# Designing an antibody Fv against a Nif11 family protein

The target is a Nif11 family protein from Thiobacillus sp.

Target sequence: MLKAALERDTQNRPFEKSIKQFGEIVMAEPALLAKLEETRDANSFIATYCKLASEKGIHFTPDDMRIVVQEQKQGSNWVIPKAVLNIVRERF

Starting Fv, numbered sequentially along each chain: VH: EVQLLESGGGLVQPGGSLRLSCAASGFTSNILEMNWVRQAPGKGLEWVSSIKLKNGKIYYADSVKGRFTISRDNSKNTLYLQMNSLRAEDTAVYYCAGEVLSPNLEVWGQGTTVTVSS VL: DIQMTQSPSSLSASVGDRVTITCRSSQRIGDMLNWYQQKPGKAPKLLIFVADYLTSGVPSRFRGSGSETDFTLTISGLQPEDSATYYCQQFRTVPWTFGGGTKVEIK

The two are predicted to dock like this:
Amino acid sequence: MLKAALERDTQNRPFEKSIKQFGEIVMAEPALLAKLEETRDANSFIATYCKLASEKGIHFTPDDMRIVVQEQKQGSNWVIPKAVLNIVRERF
Amino acid sequence: EVQLLESGGGLVQPGGSLRLSCAASGFTSNILEMNWVRQAPGKGLEWVSSIKLKNGKIYYADSVKGRFTISRDNSKNTLYLQMNSLRAEDTAVYYCAGEVLSPNLEVWGQGTTVTVSS
Amino acid sequence: DIQMTQSPSSLSASVGDRVTITCRSSQRIGDMLNWYQQKPGKAPKLLIFVADYLTSGVPSRFRGSGSETDFTLTISGLQPEDSATYYCQQFRTVPWTFGGGTKVEIK
């Protein structure tokens, strides 16, 4: 049981760290926040978040983002900064 | 998966009314926005109305403002389009479409036909 | 309102051809543009999202490009099942306007 739990943790979702890392960059760069604010729905926010992160050398997929966004809607994580989600909150 | 099924289309005289329904089934918690899109015979696609499910914000095309009302019943997972003061140019197949939080991004129904003719 | 001008209105091409469909918006829309494929009697299918994102299950012969006002859908190596009408749609500003469509026929 403990070994299986540790193995599950080592198979943890490394995209969470990447998504959080990019979120911190967005909080520091008003131009990035402005581009995200211009998206019009949940899926365009997700696609744009991935594209902008890739331009910064940080990689994760729309599928990774869907997992994180769904969990944050349910209160299960806080990987994306609240200030970033607040600009698109009505989309989720 | 999410599935959408429209109903309520039919033949109606100008000035008449119809109510379209779009029943959602499956993982309906993944639906973020619902839309009505129509297509007149032999013509292109036209957006009609949208509702954001989180906050209930509603949008209409200018061509239908004041005549059409979008609404939903959360307990039944059903979207409605009340169409009043119908005109010949409202004749179309009406599609229900949803933005979904899934790899497919969107789901569409098969459409329901509205014919406005004397 | 943002008008979407799509061209050509129709085209006829052979299997294996490269076809190009263009879409121009009357205002700058960033990359907030979708491409839809519609076959007769069927609902539209989202093909390309946010100008250049190929949606799940769509063959790699489809490619979206462009930004702001000028957008292109390219089919490299046209197949019989690509016979359909293609629509662009902007989703930057309500109303979400569609282009007039491009009917693609196989010779």

All structures and binding effects here are computed, not measured.

## Heavy-chain Glu99 to Ser and Glu106 to Tyr

Q: Can these CDR-H3 mutations be regarded as beneficial for predicted binding?

A: No, they are detrimental, so the starting design remains the reference. Glu99 packs against target Asp41 despite their like charges, and hydrogen-bonds to Asn43 and the backbone of Ala42 and Asn43. Ser99 bonds only to Asp41, while neither residue at 106 makes steady contact. Losing the glutamate's network may explain the decline.

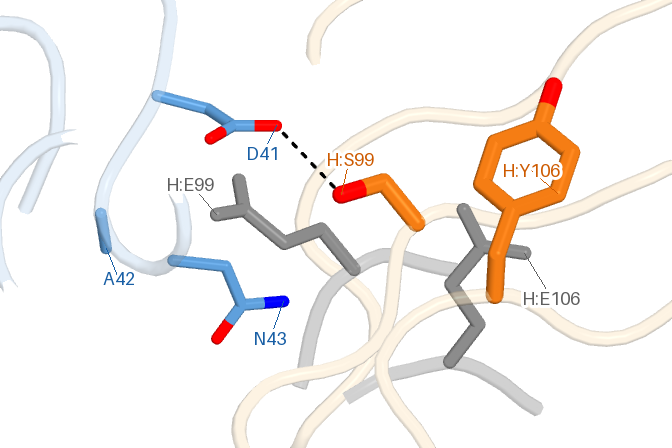
Heavy-chain Glu99 to Ser and Glu106 to Tyr, with old side chains gray, new ones orange and target Asp41, Ala42 and Asn43 blue. Only one of the repeated predictions is pictured each time, with dashes for its possible hydrogen bonds; only those that persist from model to model count as bonds in the text.

## Heavy-chain Pro103 to Gln and Glu106 to Tyr, light-chain Met32 to Trp

Q: Is it correct that this variant outperforms the reference in predicted binding?

A: Correct, and it becomes the reference. In CDR-L1, Met32 touches target Thr39 and Ser44; the broader Trp32 also covers Glu38 and Arg40 and hydrogen-bonds to the Glu38 backbone. In CDR-H3, Tyr106 gains a hydrogen bond to target Asp41, while Gln103, like the proline, only grazes the target. This variant cannot apportion the credit.

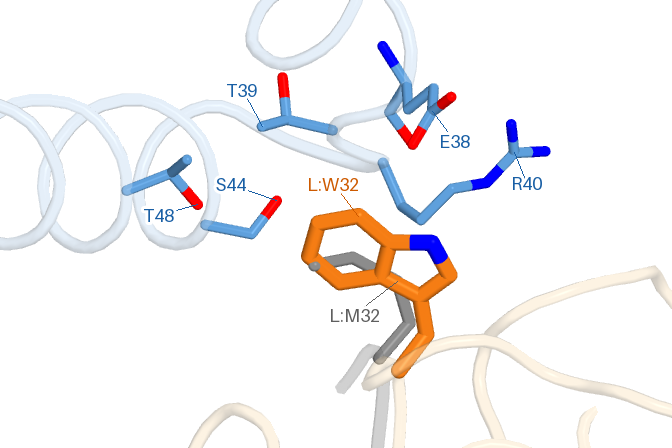
Light-chain Met32 to Trp beside target Glu38, Thr39, Arg40 and Ser44.

## Heavy-chain Ser102 to Trp and Leu105 to Glu

Q: Is predicted binding lost with these CDR-H3 mutations?

A: Yes, it declines sharply. In the reference, the Ser102 backbone hydrogen-bonds to target Arg66, and Leu105 meets Asn43 through packing and a backbone hydrogen bond. The variant cannot be placed reliably on the target, so whether added bulk or charge is responsible remains unknown.

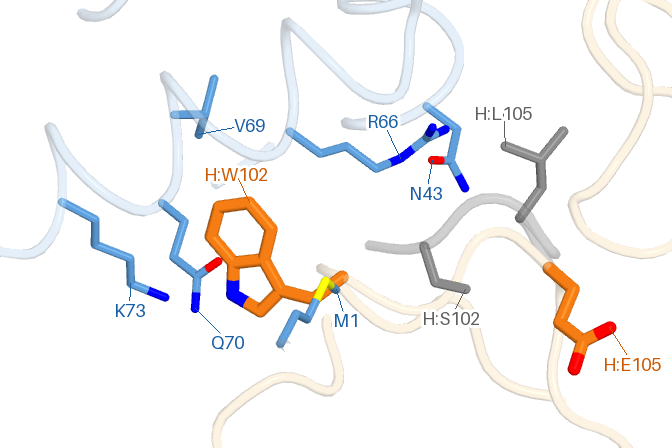
Heavy-chain Ser102 to Trp and Leu105 to Glu near target Asn43, Arg66 and Gln70.

## Heavy-chain Leu105 to Gly

Q: Would this variant be expected to bind better or worse than the reference?

A: Better, and it is carried forward. Gly105 gives up packing on target Asn43 but keeps the backbone hydrogen bond. Heavy-chain Leu101 trades target Arg66 for Val69, and light-chain Tyr53 reaches Cys50. Removing the side chain may let CDR-H3 and its neighbours settle more comfortably.

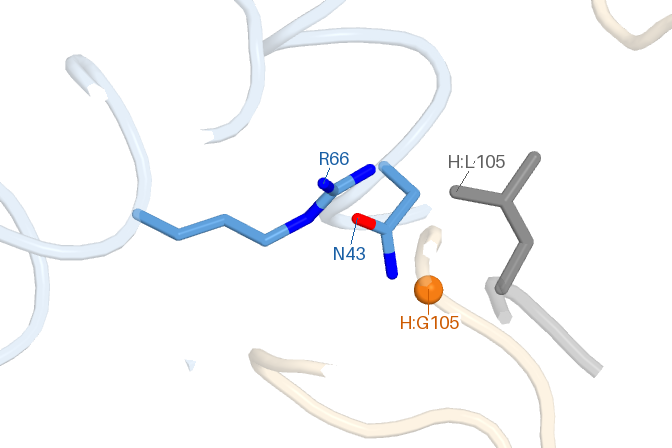
Heavy-chain Leu105 to Gly near target Asn43 and Arg66.

## Light-chain Tyr53 to Met

Q: Can this CDR-L2 mutation be considered beneficial for predicted binding?

A: No, it is detrimental. Tyr53 rests on target Ala47, Cys50, Lys51 and Pro62, whereas methionine misses Cys50. A flat ring probably covers this largely nonpolar patch better than a flexible chain.

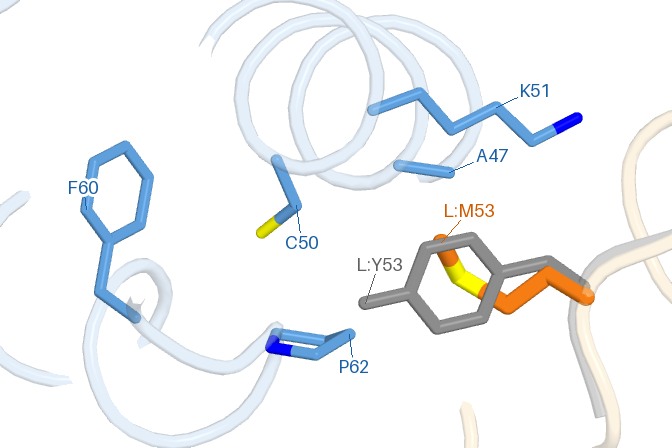
Light-chain Tyr53 to Met beside target Ala47, Cys50, Lys51 and Pro62.

## Light-chain Tyr53 to Phe and Pro95 to Ser

Q: Is it correct that this variant is predicted to outperform the reference?

A: Correct; both mutations enter the reference. Phe53 keeps the tyrosine's packing partners, suggesting that the hydroxyl is dispensable, and light-chain Asp31 regains an earlier salt bridge to target Lys51. Position 95, in CDR-L3, has no steady contact either way. Neither mutation can be credited alone.

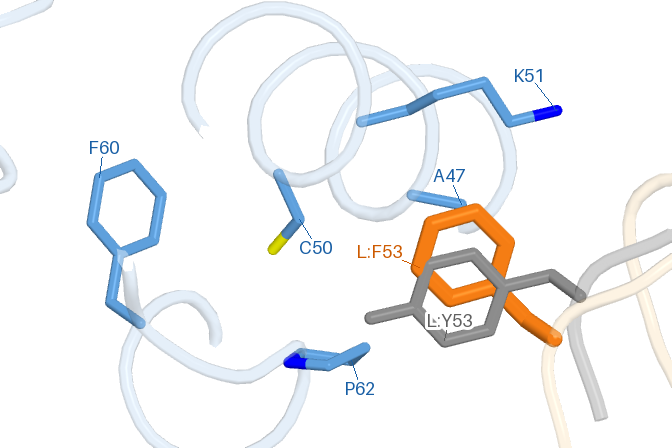
Light-chain Tyr53 to Phe beside target Ala47, Cys50, Lys51 and Pro62.

## Heavy-chain Ile31 to Asp and Asn104 to Glu, light-chain Val94 to Asp

Q: Is predicted binding lost with these mutations?

A: Yes, it declines. In CDR-H3, Asn104 only brushes target Asp63 and Arg66; Glu104 forms a salt bridge with Arg66 but sits near the like-charged Asp63. Asp94 in CDR-L3 newly pairs with target Arg40, while position 31 in CDR-H1 stays unengaged. Repulsion, and the loss of heavy-chain Gly105's bond to target Asn43, may outweigh the new bridges.

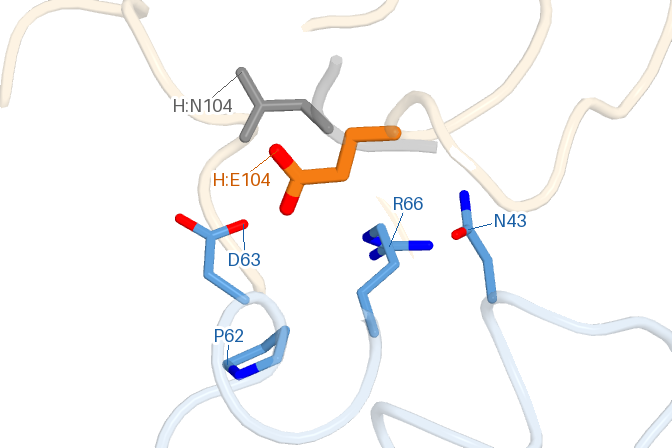
Heavy-chain Asn104 to Glu near target Asp63 and Arg66.

## Light-chain Thr55 to Gln

Q: Would this variant be expected to bind better or worse than the reference?

A: Far worse. Neither residue at this CDR-L2 position touches the target steadily, so direct contacts do not explain it. Light-chain Phe49, Val50 and Phe91 lose packing on target Ala47, Ser44 and Arg40, respectively, suggesting an indirect shift in fit.

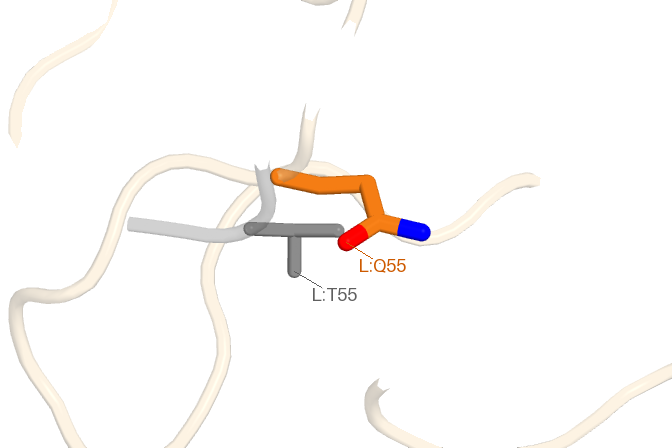
Light-chain Thr55 to Gln, with no target residue close enough to draw.

## Heavy-chain Ile31 to Asp and Leu32 to Tyr

Q: Can these CDR-H1 mutations be regarded as beneficial for predicted binding?

A: No, they are detrimental. Leu32 packs on target Phe92; Tyr32 adds Ala42, Lys73 and Val88 and hydrogen-bonds to Lys73. Asp31 makes no steady contact. However, heavy-chain Asn30 and Gly105 lose their hydrogen bonds to target Gln70 and Asn43, so the larger ring may disturb neighbouring interactions.

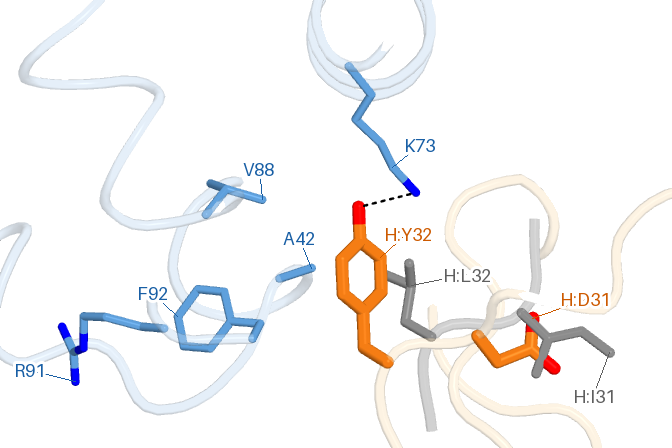
Heavy-chain Leu32 to Tyr and Ile31 to Asp near target Ala42, Lys73, Val88 and Phe92.

## Light-chain Val94 to Asp

Q: Is it correct that this variant outperforms the reference in predicted binding?

A: Incorrect; performance is on par, and Val94 stays. The valine has no steady partner, while aspartate forms a salt bridge with target Arg40. The cost of stripping water from both charges may cancel their attraction.

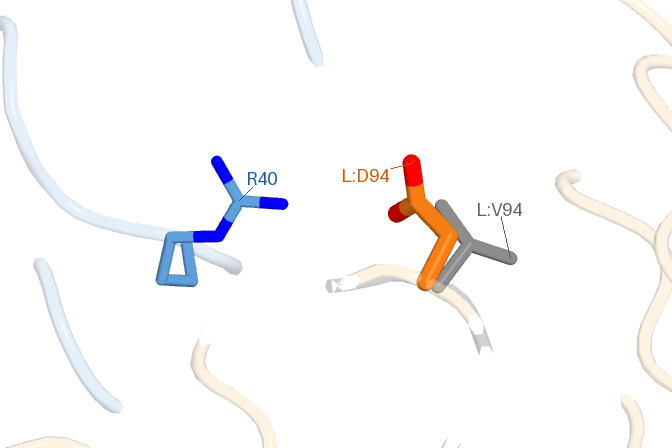
Light-chain Val94 to Asp beside target Arg40.

## Heavy-chain Val100 to Ile and light-chain Phe49 to Trp

Q: Is predicted binding lost with this pair?

A: Yes, it falls steeply. In CDR-H3, Ile100 loses the valine's faint touch on target Asn43. In the framework, Phe49 packs on target Ala47 and Pro62; Trp49 keeps Pro62 but exchanges Ala47 for Asn43 and Arg66. Light-chain Trp32 and Phe91 both leave target Arg40. Either enlargement could be unsettling the fit.

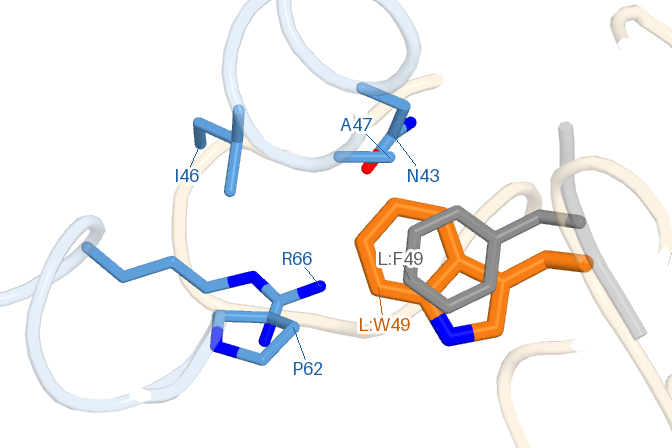
Light-chain Phe49 to Trp near target Asn43, Ala47, Pro62 and Arg66.

## Heavy-chain Glu99 to Ser

Q: Would a variant with only this mutation be expected to bind the target better or worse than the reference?

A: Far worse. The glutamate's packing on target Asp41 and hydrogen bonds to Ala42 and Asn43 give way to a glancing contact with Asn43. Backbone amides at the start of a helix welcome a carboxylate, which probably outweighs repulsion from Asp41. Serine is shorter and lacks that charge.

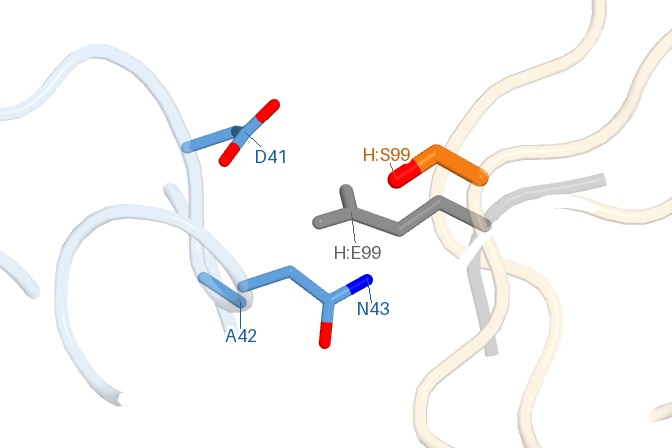
Heavy-chain Glu99 to Ser beside target Asp41, Ala42 and Asn43.

## Heavy-chain Ile31 to Asp

Q: Can this mutation by itself be considered beneficial for predicted binding?

A: No, it is inconsequential, and Ile31 stays. Neither side chain holds a steady contact. Heavy-chain Leu32 gains target Ala42, while heavy-chain Asn30 and Lys54 release Gln70 and Glu90. This suggests that the earlier declines involving Asp31 owe more to its accompanying mutations.

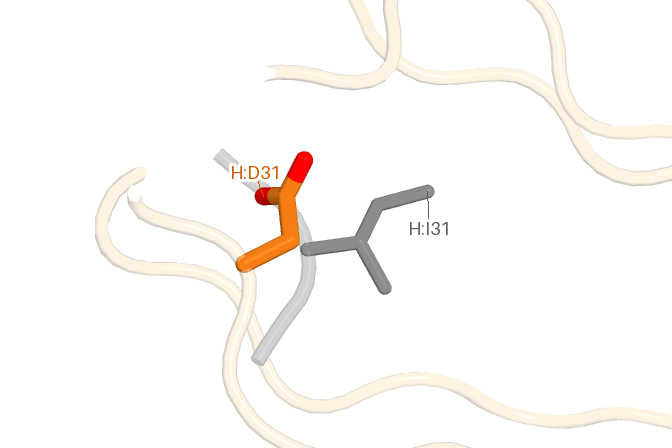
Heavy-chain Ile31 to Asp, with no target residue close enough to draw.

## Heavy-chain Ile31 to Asp and Glu99 to Ser

Q: Is it correct that this combination is predicted to outperform the reference?

A: Incorrect; it underperforms by a wide margin. Asp31 now forms a salt bridge with target Lys73, but Ser99 keeps only a hydrogen bond to Asn43 from the glutamate's network. The single variants point to Ser99 as the cause, and the new bridge does not rescue it.

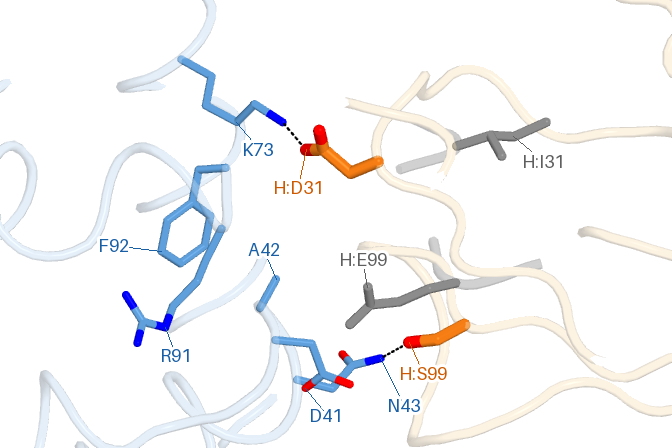
Heavy-chain Glu99 to Ser and Ile31 to Asp near target Asp41, Ala42, Asn43 and Lys73.

## Heavy-chain Ser29 to Asp and Tyr106 to Asp, light-chain Phe53 to Tyr

Q: Is predicted binding lost with these mutations?

A: Yes, it declines. Asp29 in CDR-H1 skims target Lys73 as serine does, Asp106 loses the tyrosine's slight contact with Asn43, and Tyr53 keeps the phenylalanine's partners. These small differences do not explain the outcome or single out a mutation.

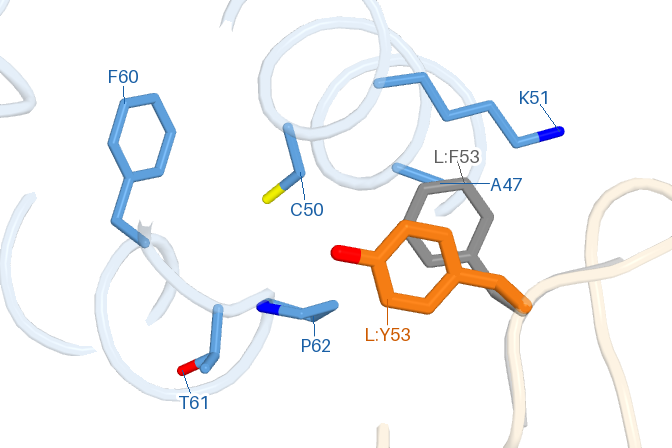
Light-chain Phe53 to Tyr beside target Ala47, Cys50, Lys51 and Pro62.

## Light-chain Phe91 to Lys

Q: Would this CDR-L3 variant be expected to bind better or worse than the reference?

A: Worse. Phe91 packs on target Arg40, Asp41 and Ser44, whereas lysine contacts only Asp41, adding a salt bridge. Light-chain Trp32 and Arg92 also lose their hold on Arg40. Covering this stretch apparently matters more than matching its charge.

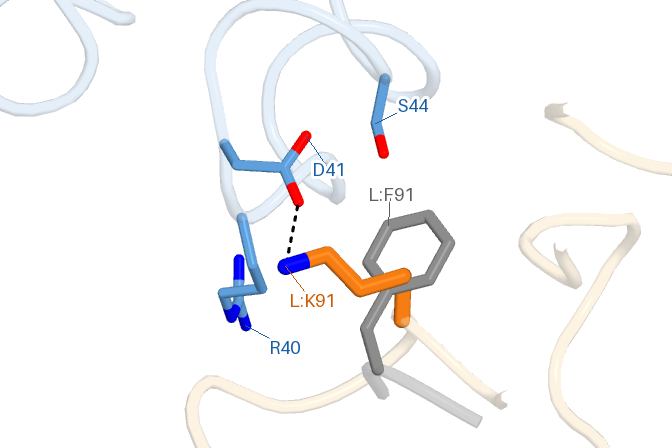
Light-chain Phe91 to Lys beside target Arg40, Asp41 and Ser44.

## Light-chain Phe53 to Thr

Q: Can this mutation be regarded as beneficial for predicted binding?

A: No, it is strongly detrimental. Threonine keeps none of the ring's packing on target Ala47, Cys50, Lys51 and Pro62, and light-chain Asp31 loses its bridge to Lys51. Together with the methionine variant, this suggests that the patch needs a broad, hydrophobic side chain.

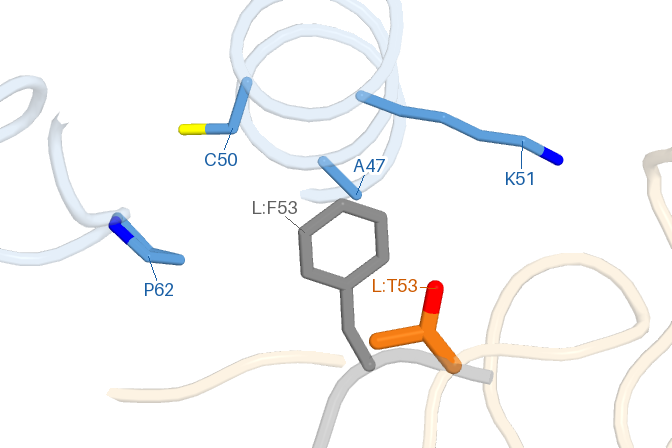
Light-chain Phe53 to Thr near target Ala47, Cys50, Lys51 and Pro62.

## Light-chain Trp32 to Met

Q: Is it correct that this reversion outperforms the reference in predicted binding?

A: Incorrect; it falls far short. Tryptophan spans target Glu38, Thr39, Arg40 and Ser44, while methionine retains only Arg40. This isolates Trp32 as a major contributor, probably because its wide, rigid ring system covers the loop.

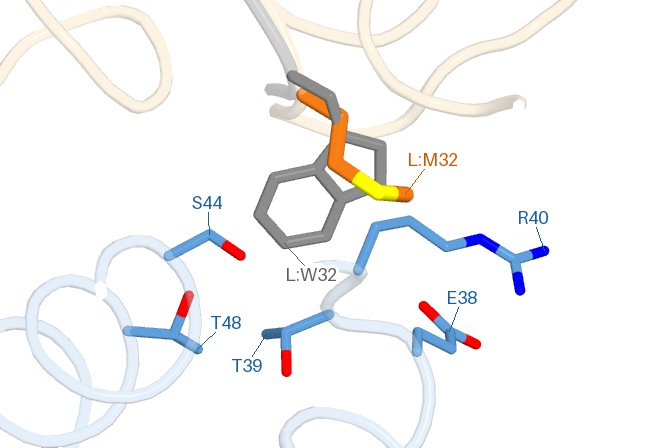
Light-chain Trp32 to Met beside target Glu38, Thr39, Arg40 and Ser44.

## The final design and the target's preferences

The best design carries heavy-chain Gln103, Gly105 and Tyr106 and light-chain Trp32, Phe53 and Ser95. It is predicted to bind far better than the starting Fv, with a confidently modelled interface.

Final sequence: VH: EVQLLESGGGLVQPGGSLRLSCAASGFTSNILEMNWVRQAPGKGLEWVSSIKLKNGKIYYADSVKGRFTISRDNSKNTLYLQMNSLRAEDTAVYYCAGEVLSQNGYVWGQGTTVTVSS VL: DIQMTQSPSSLSASVGDRVTITCRSSQRIGDWLNWYQQKPGKAPKLLIFVADFLTSGVPSRFRGSGSETDFTLTISGLQPEDSATYYCQQFRTVSWTFGGGTKVEIK

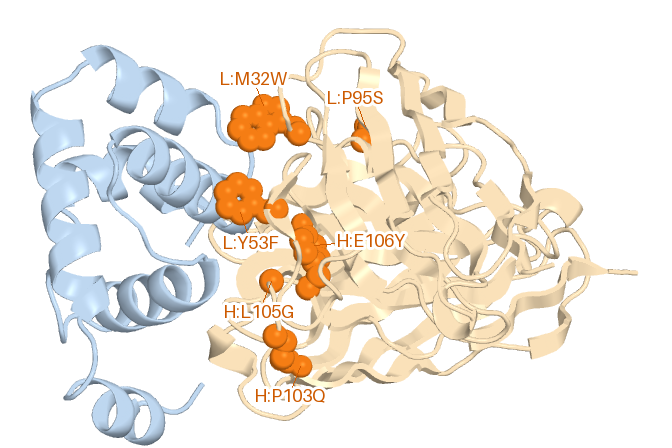
The final complex, with the target pale blue, the binder pale orange and side chains that differ from the start as orange spheres.

The predictions favor aromatic cover on two target patches. Light-chain Trp32 and Phe91 suit the stretch from Glu38 to Ser44, and light-chain Phe53 suits Ala47, Cys50, Lys51 and Pro62. They also favor glutamate at heavy-chain 99, hydrogen-bonded to target Ala42 and Asn43, and glycine at heavy-chain 105, whose backbone meets Asn43.

The models argue against shrinking those aromatics, replacing heavy-chain Glu99 with serine, or swapping light-chain Thr55 for glutamine, even though it makes no steady contact. Added bulk at heavy-chain 32, 100 or 102 or light-chain 49 is suspect, although tested only in combinations. None of the salt bridges made by a newly introduced charge comes with better predicted binding, so preserving packing and backbone hydrogen bonds should come first.